A binder for this site on the DUF3298 domain-containing protein from Bacteroidales had to meet two kinds of chemistry at once. Hydrophobic side chains lay among acidic ones, across helices, strands and loops, so covering the greasy surface also meant accommodating nearby negative charge.

Target sequence: MKVPEQIKSAAKSLIDLYGDAFDYLGKYKGKDAFLFRFPEDANTGFPYIYLFKSDKVTEITGFEALDILDLLVENLDKVRAE

The starting design, a 94-residue minibinder: SRLRRIVERAKELLEENKEYEEGEEEEEEEVGLRFILSKYEIGAFKMLMRLASEAGIDVKFNVRKKPNGLEFKIKVNRKKFSKLLEEVLKELNQ

Folding the sequences together gives this model.
Amino acid sequence: MKVPEQIKSAAKSLIDLYGDAFDYLGKYKGKDAFLFRFPEDANTGFPYIYLFKSDKVTEITGFEALDILDLLVENLDKVRAE
Amino acid sequence: SRLRRIVERAKELLEENKEYEEGEEEEEEEVGLRFILSKYEIGAFKMLMRLASEAGIDVKFNVRKKPNGLEFKIKVNRKKFSKLLEEVLKELNQ
């Protein structure tokens, strides 16, 4: 999945520090969900997830990001088949 | 319980990451723990992370998508996290 430019703009500070890498997680409440991929050796705090639909981006972190990871991991095999 | 299993796994990982077999841990020592979690384990792991937060333990994450699930790397204060794990097990044994 190509990462929308709107997500890259929202994540500019992270991208400038850590690089332009994301994992697509599938759909969350009808929005495309992207996990920011920190470098292998980084330990920087909670995960960052970006939700995208209709040119709107929402940044989610903290325990809400863990909730989204929990939900979407149950569907990762299904999403890969796409 | 799945919480018990995750706590026992975390204790095993703490032992695997000791620099010495014995001796006192430094109060500020942080330890990195690597969890490869299936979809059946993430809920319990999340609960443990909430308990750590409630106990005032700072948890630093690095999460990566893997072909068969998610890899969670965490960095935590060893002494505080070990104490939490013992407290959670004590509660589970009641």

All structures and binding outcomes here were predicted by computation, and none was measured. Each variant was built on the current lead, initially the starting design, and compared with it.

## Variant 1: positions 39 and 72

The binder's lysine 39, against target Val73, was changed to arginine, and phenylalanine 72, against target Leu66 and Leu69, to tyrosine. The variant scored far below the lead. Arg39 lay against target Glu74, while Tyr72 only grazed the leucines and Asp70. A hydroxyl may have suited that greasy spot poorly, though neither mutation was tested alone.

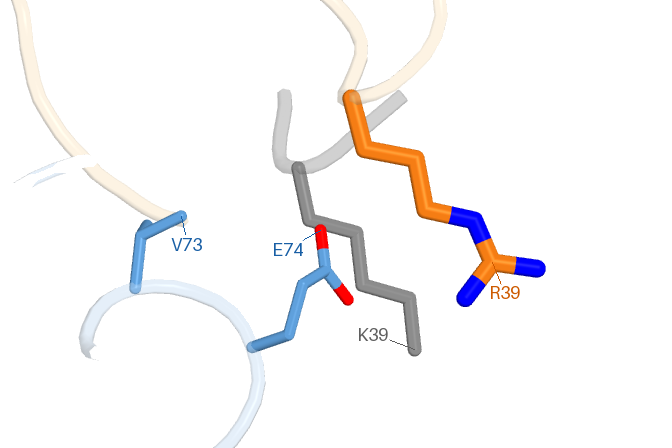
Lysine 39 to arginine near target Val73 and Glu74, with the old side chain gray, the new one orange and target residues blue. Throughout, dashed lines are the polar contacts of just the one model drawn; the description keeps to bonds found in a majority of the models.

## Variant 2: positions 64 and 70

Binder arginine 64 became tyrosine, and leucine 70 became glycine. The arginine had formed a salt bridge with target Glu40 beside Arg37, and the leucine had touched target Leu69 and Val73. This pair fell far below the lead, with no reliable binding pose. Losing either the charge pair or the hydrophobic cover could have been responsible.

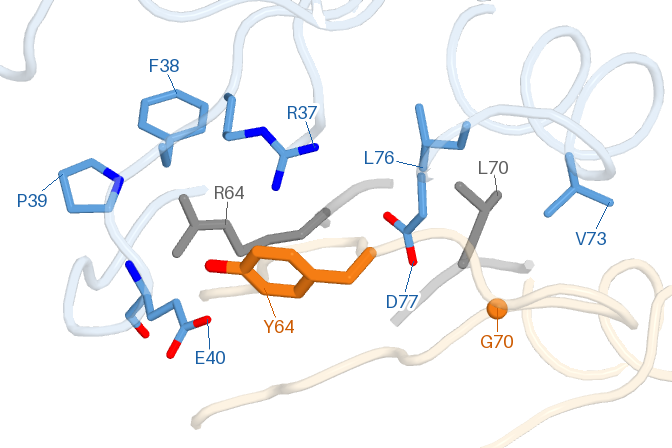
Arginine 64 to tyrosine and leucine 70 to glycine, with target Arg37, Glu40 and Val73.

## Variant 3: positions 65 and 68

Binder lysine 65, hydrogen-bonded to target Asp23 and the Tyr24 backbone, was mutated to proline. Asparagine 68, a loop residue without a steady contact, went to glycine. The variant scored above the lead and replaced it. Pro65 rested against target Asp23 and Leu35, and the Gly68 backbone hydrogen-bonded to Asp77, although binder Phe72 left target Leu69. Proline's rigidity and glycine's freedom to turn may together have shaped the connection between two binder strands.

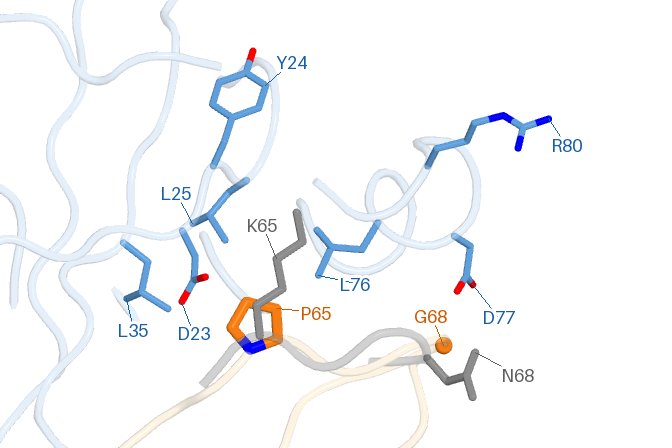
Lysine 65 to proline and asparagine 68 to glycine, with target Asp23, Tyr24, Leu35 and Asp77.

## Variant 4: positions 61 and 62

In the binder's second strand, phenylalanine 61 went to lysine and asparagine 62 to methionine. Phe61 had made a backbone hydrogen bond with target Gly45 and touched Phe46, Pro47 and Leu66. Asn62 had hydrogen-bonded to the target backbone at Pro39, Glu40 and Ala42. The result was far below the lead, and no pose could be trusted. Both mutations plausibly hurt, one bringing charge to a hydrophobic patch and the other removing a hydrogen-bonding amide.

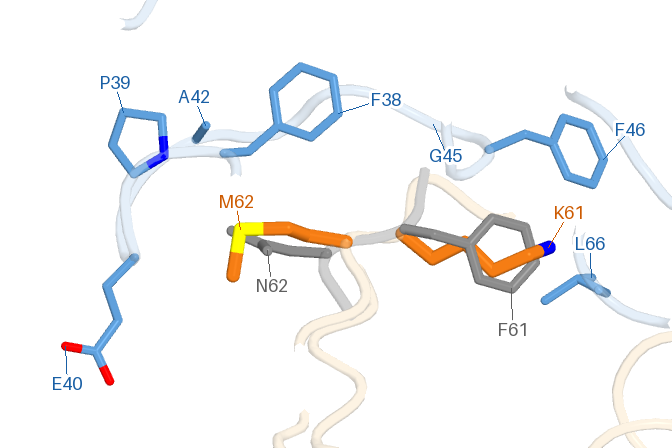
Phenylalanine 61 to lysine and asparagine 62 to methionine, with target Pro39, Ala42, Gly45, Phe46 and Leu66.

## Variant 5: position 60

Binder lysine 60, which lay along target Asn43 and Gly45, was changed to isoleucine. This single mutation scored far below the lead and left the pose uncertain. A branched hydrophobe may have fitted the polar loop badly, but the lysine's modest contacts did not explain so large a drop.

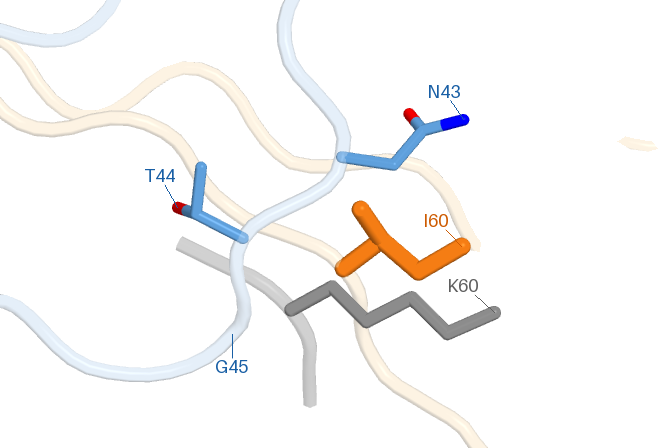
Lysine 60 to isoleucine beside target Asn43, Thr44 and Gly45.

## Variant 6: positions 42 and 50

On the binder's second helix, isoleucine 42 became alanine and arginine 50 became glutamate. Ile42 had touched target Asp70 and Val73, while Arg50 had lain on Phe63 and paired with Asp67. The variant landed far below the lead. Ala42 no longer reached target Val73, Glu50 kept only Phe63, and binder Lys46 lost its salt bridge to target Asp70. Reduced packing and added negative charge near an acidic helix were both likely costs.

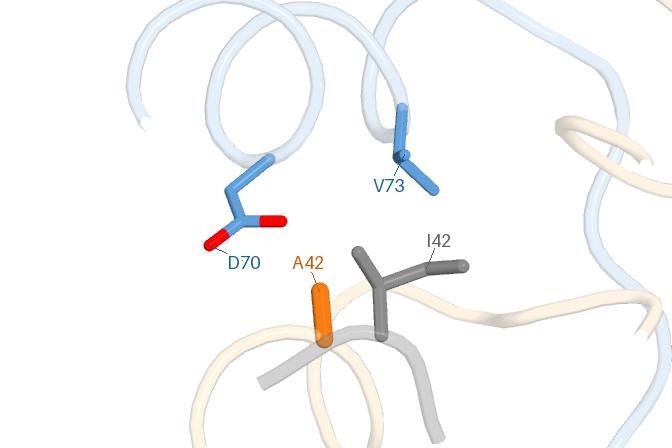
Isoleucine 42 to alanine, with target Asp70 and Val73.

## Variant 7: position 42

Binder isoleucine 42, against target Asp70 and Val73, was changed to methionine. It scored above the lead and was carried forward. Met42 kept both contacts and added target Leu69, while binder Val63 took over from Pro65 against target Leu35. The longer, flexible side chain probably reached hydrophobic surface that isoleucine could not.

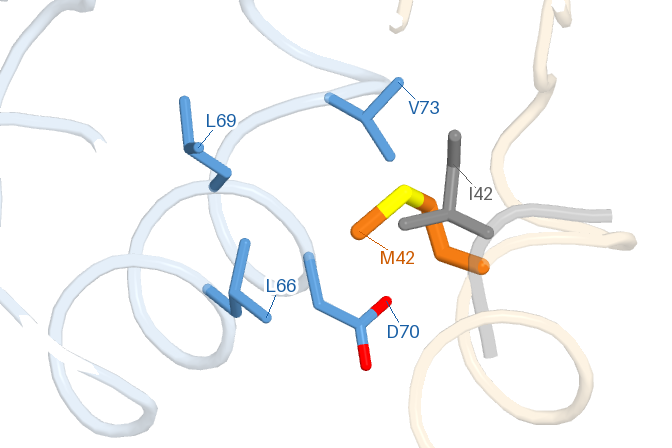
Isoleucine 42 to methionine, with target Leu69, Asp70 and Val73.

## Variant 8: position 68

Binder glycine 68, now only brushing target Asp77, was mutated to tyrosine. The variant scored level with the lead, which was retained. Tyr68 hardly met that aspartate either, so the ring apparently added little, and glycine seemed dispensable here.

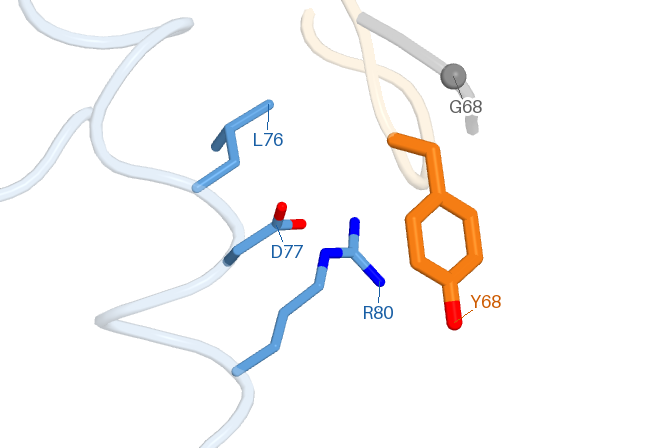
Glycine 68 to tyrosine near target Leu76, Asp77 and Arg80.

## Variant 9: positions 46 and 60

Binder lysine 46 went to leucine and lysine 60 to valine. Lys46 had touched target Leu66 and formed salt bridges with Asp67 and Asp70, and Lys60 had touched Asn43. Together they scored far below the lead. Leu46 kept the packing without the salt bridges, and Val60 met target Asn43 and Thr44. Given variant 5, another branched hydrophobe at position 60 was a reasonable suspect.

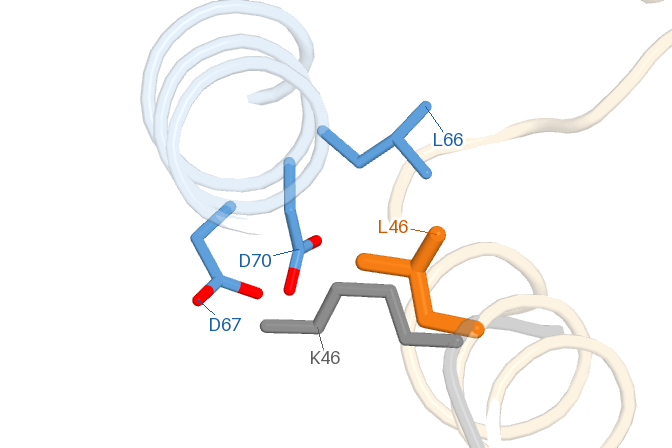
Lysine 46 to leucine, with target Leu66, Asp67 and Asp70.

## Variant 10: positions 39 and 62

Binder lysine 39, by then against target Glu74, became glutamate. Asparagine 62, hydrogen-bonded to the target loop's backbone, became aspartate. The score dropped far below the lead's. Glu39 made a backbone hydrogen bond to target Asp77 but put its charge near that residue and Glu74. Asp62 lost the loop hydrogen bonds and sat near target Glu40. Repulsion was plausible at both positions.

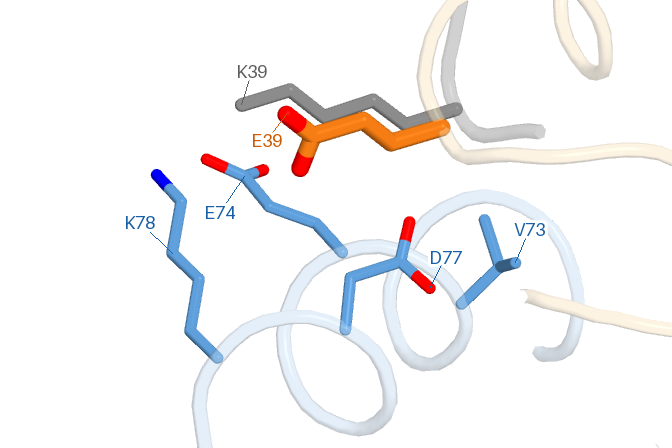
Lysine 39 to glutamate, with target Val73, Glu74 and Asp77.

## Variant 11: positions 50 and 70

Binder arginine 50, on target Phe63 and paired with Asp67, was changed to glutamine. Leucine 70, against target Leu69, Val73 and Leu76, was changed to isoleucine. This variant scored below the lead. Ile70 kept the same neighbours, and Gln50 kept target Phe63 without the salt bridge. The lost charge or the altered branching could have accounted for it.

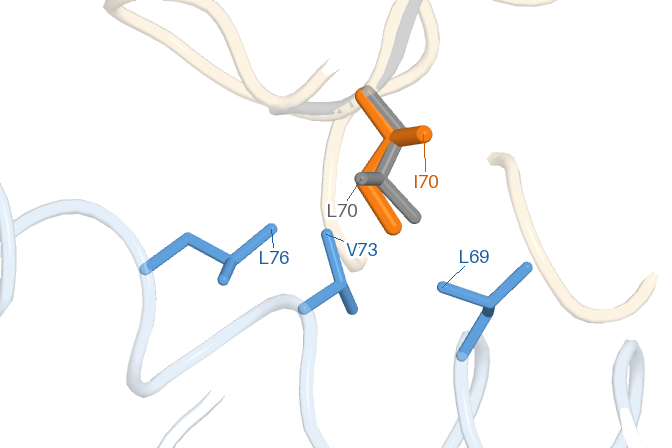
Leucine 70 to isoleucine, with target Leu69, Val73 and Leu76.

## Variant 12: positions 69 and 70

In the binder's third strand, glycine 69 became alanine and leucine 70 became phenylalanine. The Gly69 backbone had hydrogen-bonded to target Asp77, and Leu70 had covered Leu69, Val73 and Leu76. Scoring above the lead, this variant took its place. Ala69 lost that bond and only skimmed the target, whereas Phe70 kept the leucine's contacts and, along with binder Pro65, reached target Leu25. Wider hydrophobic cover may have helped, but alanine could also have steadied the strand.

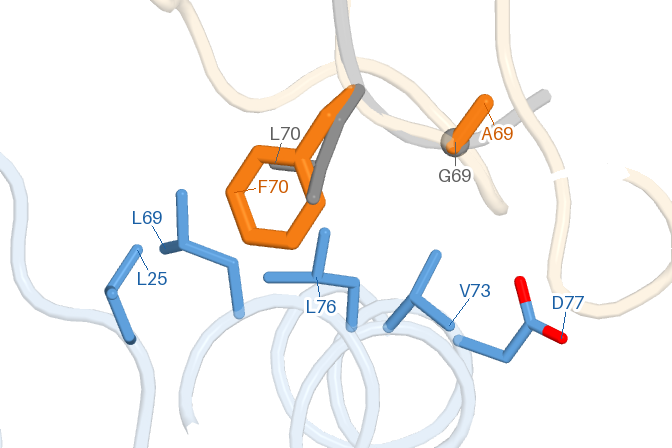
Leucine 70 to phenylalanine and glycine 69 to alanine, with target Leu25, Leu69, Val73, Leu76 and Asp77.

## Variant 13: position 50

Binder arginine 50, which in this lead touched only target Phe63, was mutated to lysine. The score was about the same, and the lead stood. Lys50 lay on the same ring, presumably offering a similar hydrocarbon stem and charge.

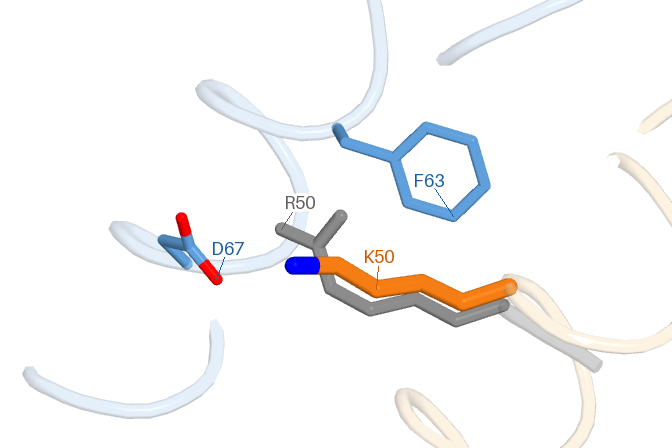
Arginine 50 to lysine, with target Phe63 and Asp67.

## Variant 14: positions 50 and 70

Binder arginine 50, on target Phe63, went to tyrosine. Phenylalanine 70, spanning target Leu25, Leu69, Val73 and Leu76, went to proline. The pair scored far below the lead. Tyr50 scarcely reached target Phe63, Pro70 retained only Val73, and binder Met42 and Met49 both lost hydrophobic contacts. Proline, which lacks a backbone NH, may have distorted the strand, though its effect was not isolated.

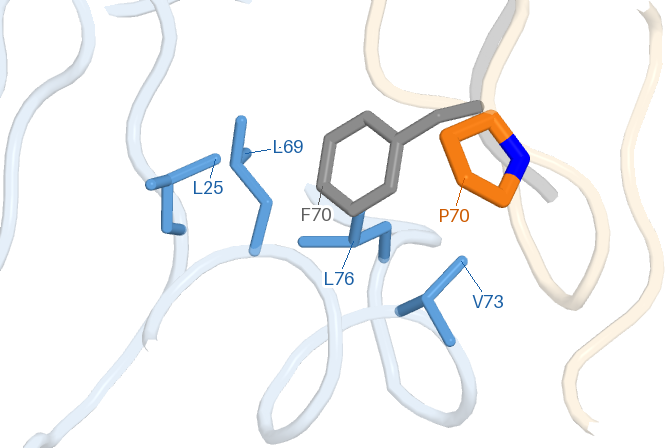
Phenylalanine 70 to proline, with target Leu25, Leu69, Val73 and Leu76.

## Variant 15: positions 46 and 50

Binder lysine 46, on target Leu66 and paired with Asp67 and Asp70, became arginine. Arginine 50, on target Phe63, became tryptophan. The variant roughly tied the lead and was set aside. Both new residues touched target Phe63, and Arg46 kept only the Asp67 salt bridge. Position 50 apparently did not require a positive charge in this setting.

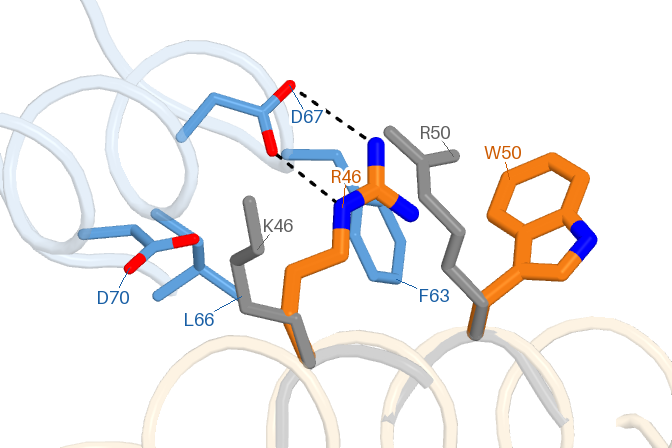
Lysine 46 to arginine and arginine 50 to tryptophan, with target Phe63, Leu66, Asp67 and Asp70.

## Variant 16: positions 46 and 61

Binder lysine 46, paired with target Asp67 and Asp70, was changed to leucine. Phenylalanine 61, against target Gly45, Phe46, Pro47 and Leu66, was changed to tyrosine. The score stayed even with the lead's, so neither was kept. Tyr61 preserved the backbone bond to target Gly45 and most of the packing, while Leu46 lost both salt bridges. Unless tyrosine compensated, those bridges mattered little, which pointed further toward position 60 in variant 9.

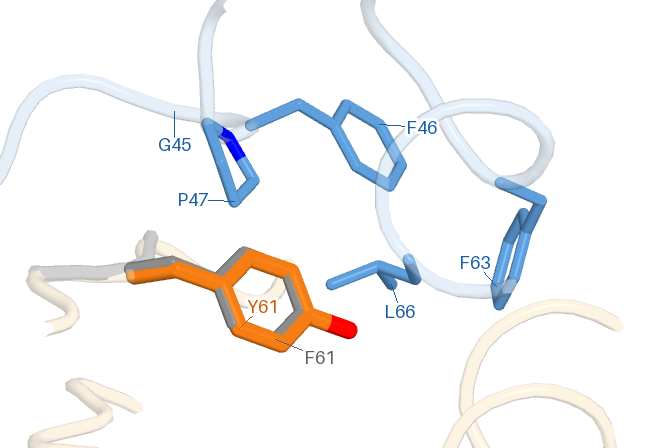
Phenylalanine 61 to tyrosine, with target Gly45, Phe46, Pro47 and Leu66.

## Variant 17: position 46

Binder lysine 46, touching target Leu66, Asp67 and Asp70, was mutated to arginine alone. It scored neither clearly above nor below the lead, which remained. Arg46 reproduced the packing and both salt bridges, consistent with a tolerant position.

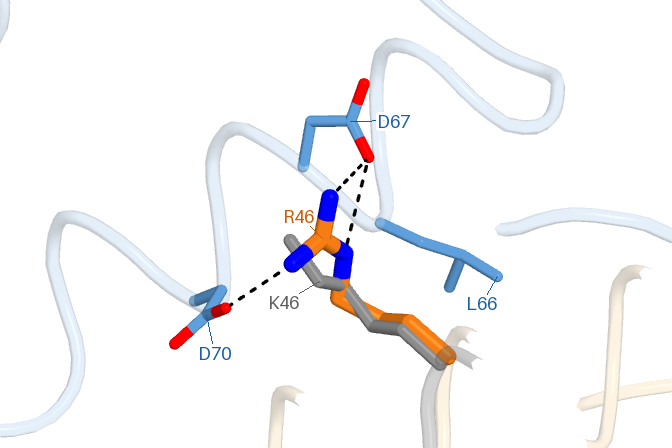
Lysine 46 to arginine, with target Leu66, Asp67 and Asp70.

## Variant 18: positions 66 and 70

Binder lysine 66, just grazing target Leu76, became tryptophan. Phenylalanine 70, against target Leu25, Leu69, Val73 and Leu76, became valine. The variant scored on a par with the lead and was not adopted. Trp66 made only glancing contact with target Leu76 and Asp77, and Val70 touched only Val73. The contacts did not explain why so much packing could be spared, and the result cautioned against crediting phenylalanine alone for variant 12.

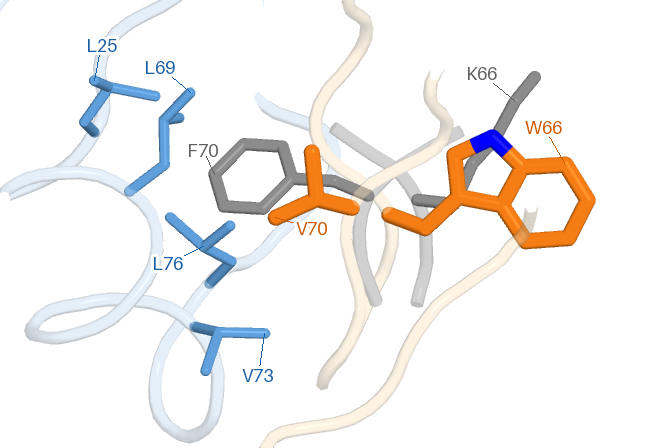
Phenylalanine 70 to valine and lysine 66 to tryptophan, with target Leu25, Leu69, Val73 and Leu76.

## The final design and the target's preferences

Variant 12 was the best design: SRLRRIVERAKELLEENKEYEEGEEEEEEEVGLRFILSKYEMGAFKMLMRLASEAGIDVKFNVRPKPGAFEFKIKVNRKKFSKLLEEVLKELNQ

It carried Met42, Pro65, Gly68, Ala69 and Phe70, and it scored far above the starting design, with a confidently predicted interface.

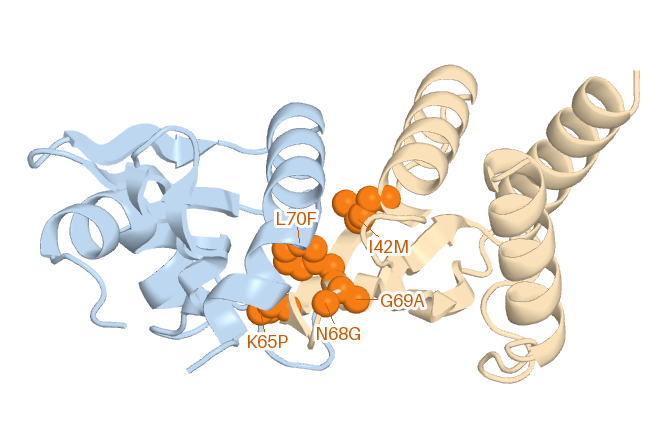
The final complex, with the target pale blue, the binder pale orange and side chains that differ from the start as orange spheres.

The predictions favored hydrophobic cover over the target's Leu66, Leu69, Val73 and Leu76, supplied by binder Met42, Phe70 and Phe72. Methionine at 42 was the only improvement traced to a single mutation. Position 70 did best with phenylalanine alongside Ala69, although valine was tolerated alongside Trp66. Proline at 65, introduced with Gly68, was also favored.

Along the target loop from Pro39 to Pro47, the predictions favored an aromatic ring at binder position 61, asparagine at 62 for backbone hydrogen bonds, and lysine at 60. Arg64 and Lys73 supplied salt bridges to target Glu40. Binder positions 46 and 50 accepted positive residues and, in some combinations, hydrophobic ones.

The clearest thing to avoid was a branched hydrophobe at binder position 60. On the weaker evidence of paired mutations, the predictions also disfavored acidic residues at 39, 50 and 62, lysine at 61, alanine at 42, glycine or proline at 70, and tyrosine at 64 or 72.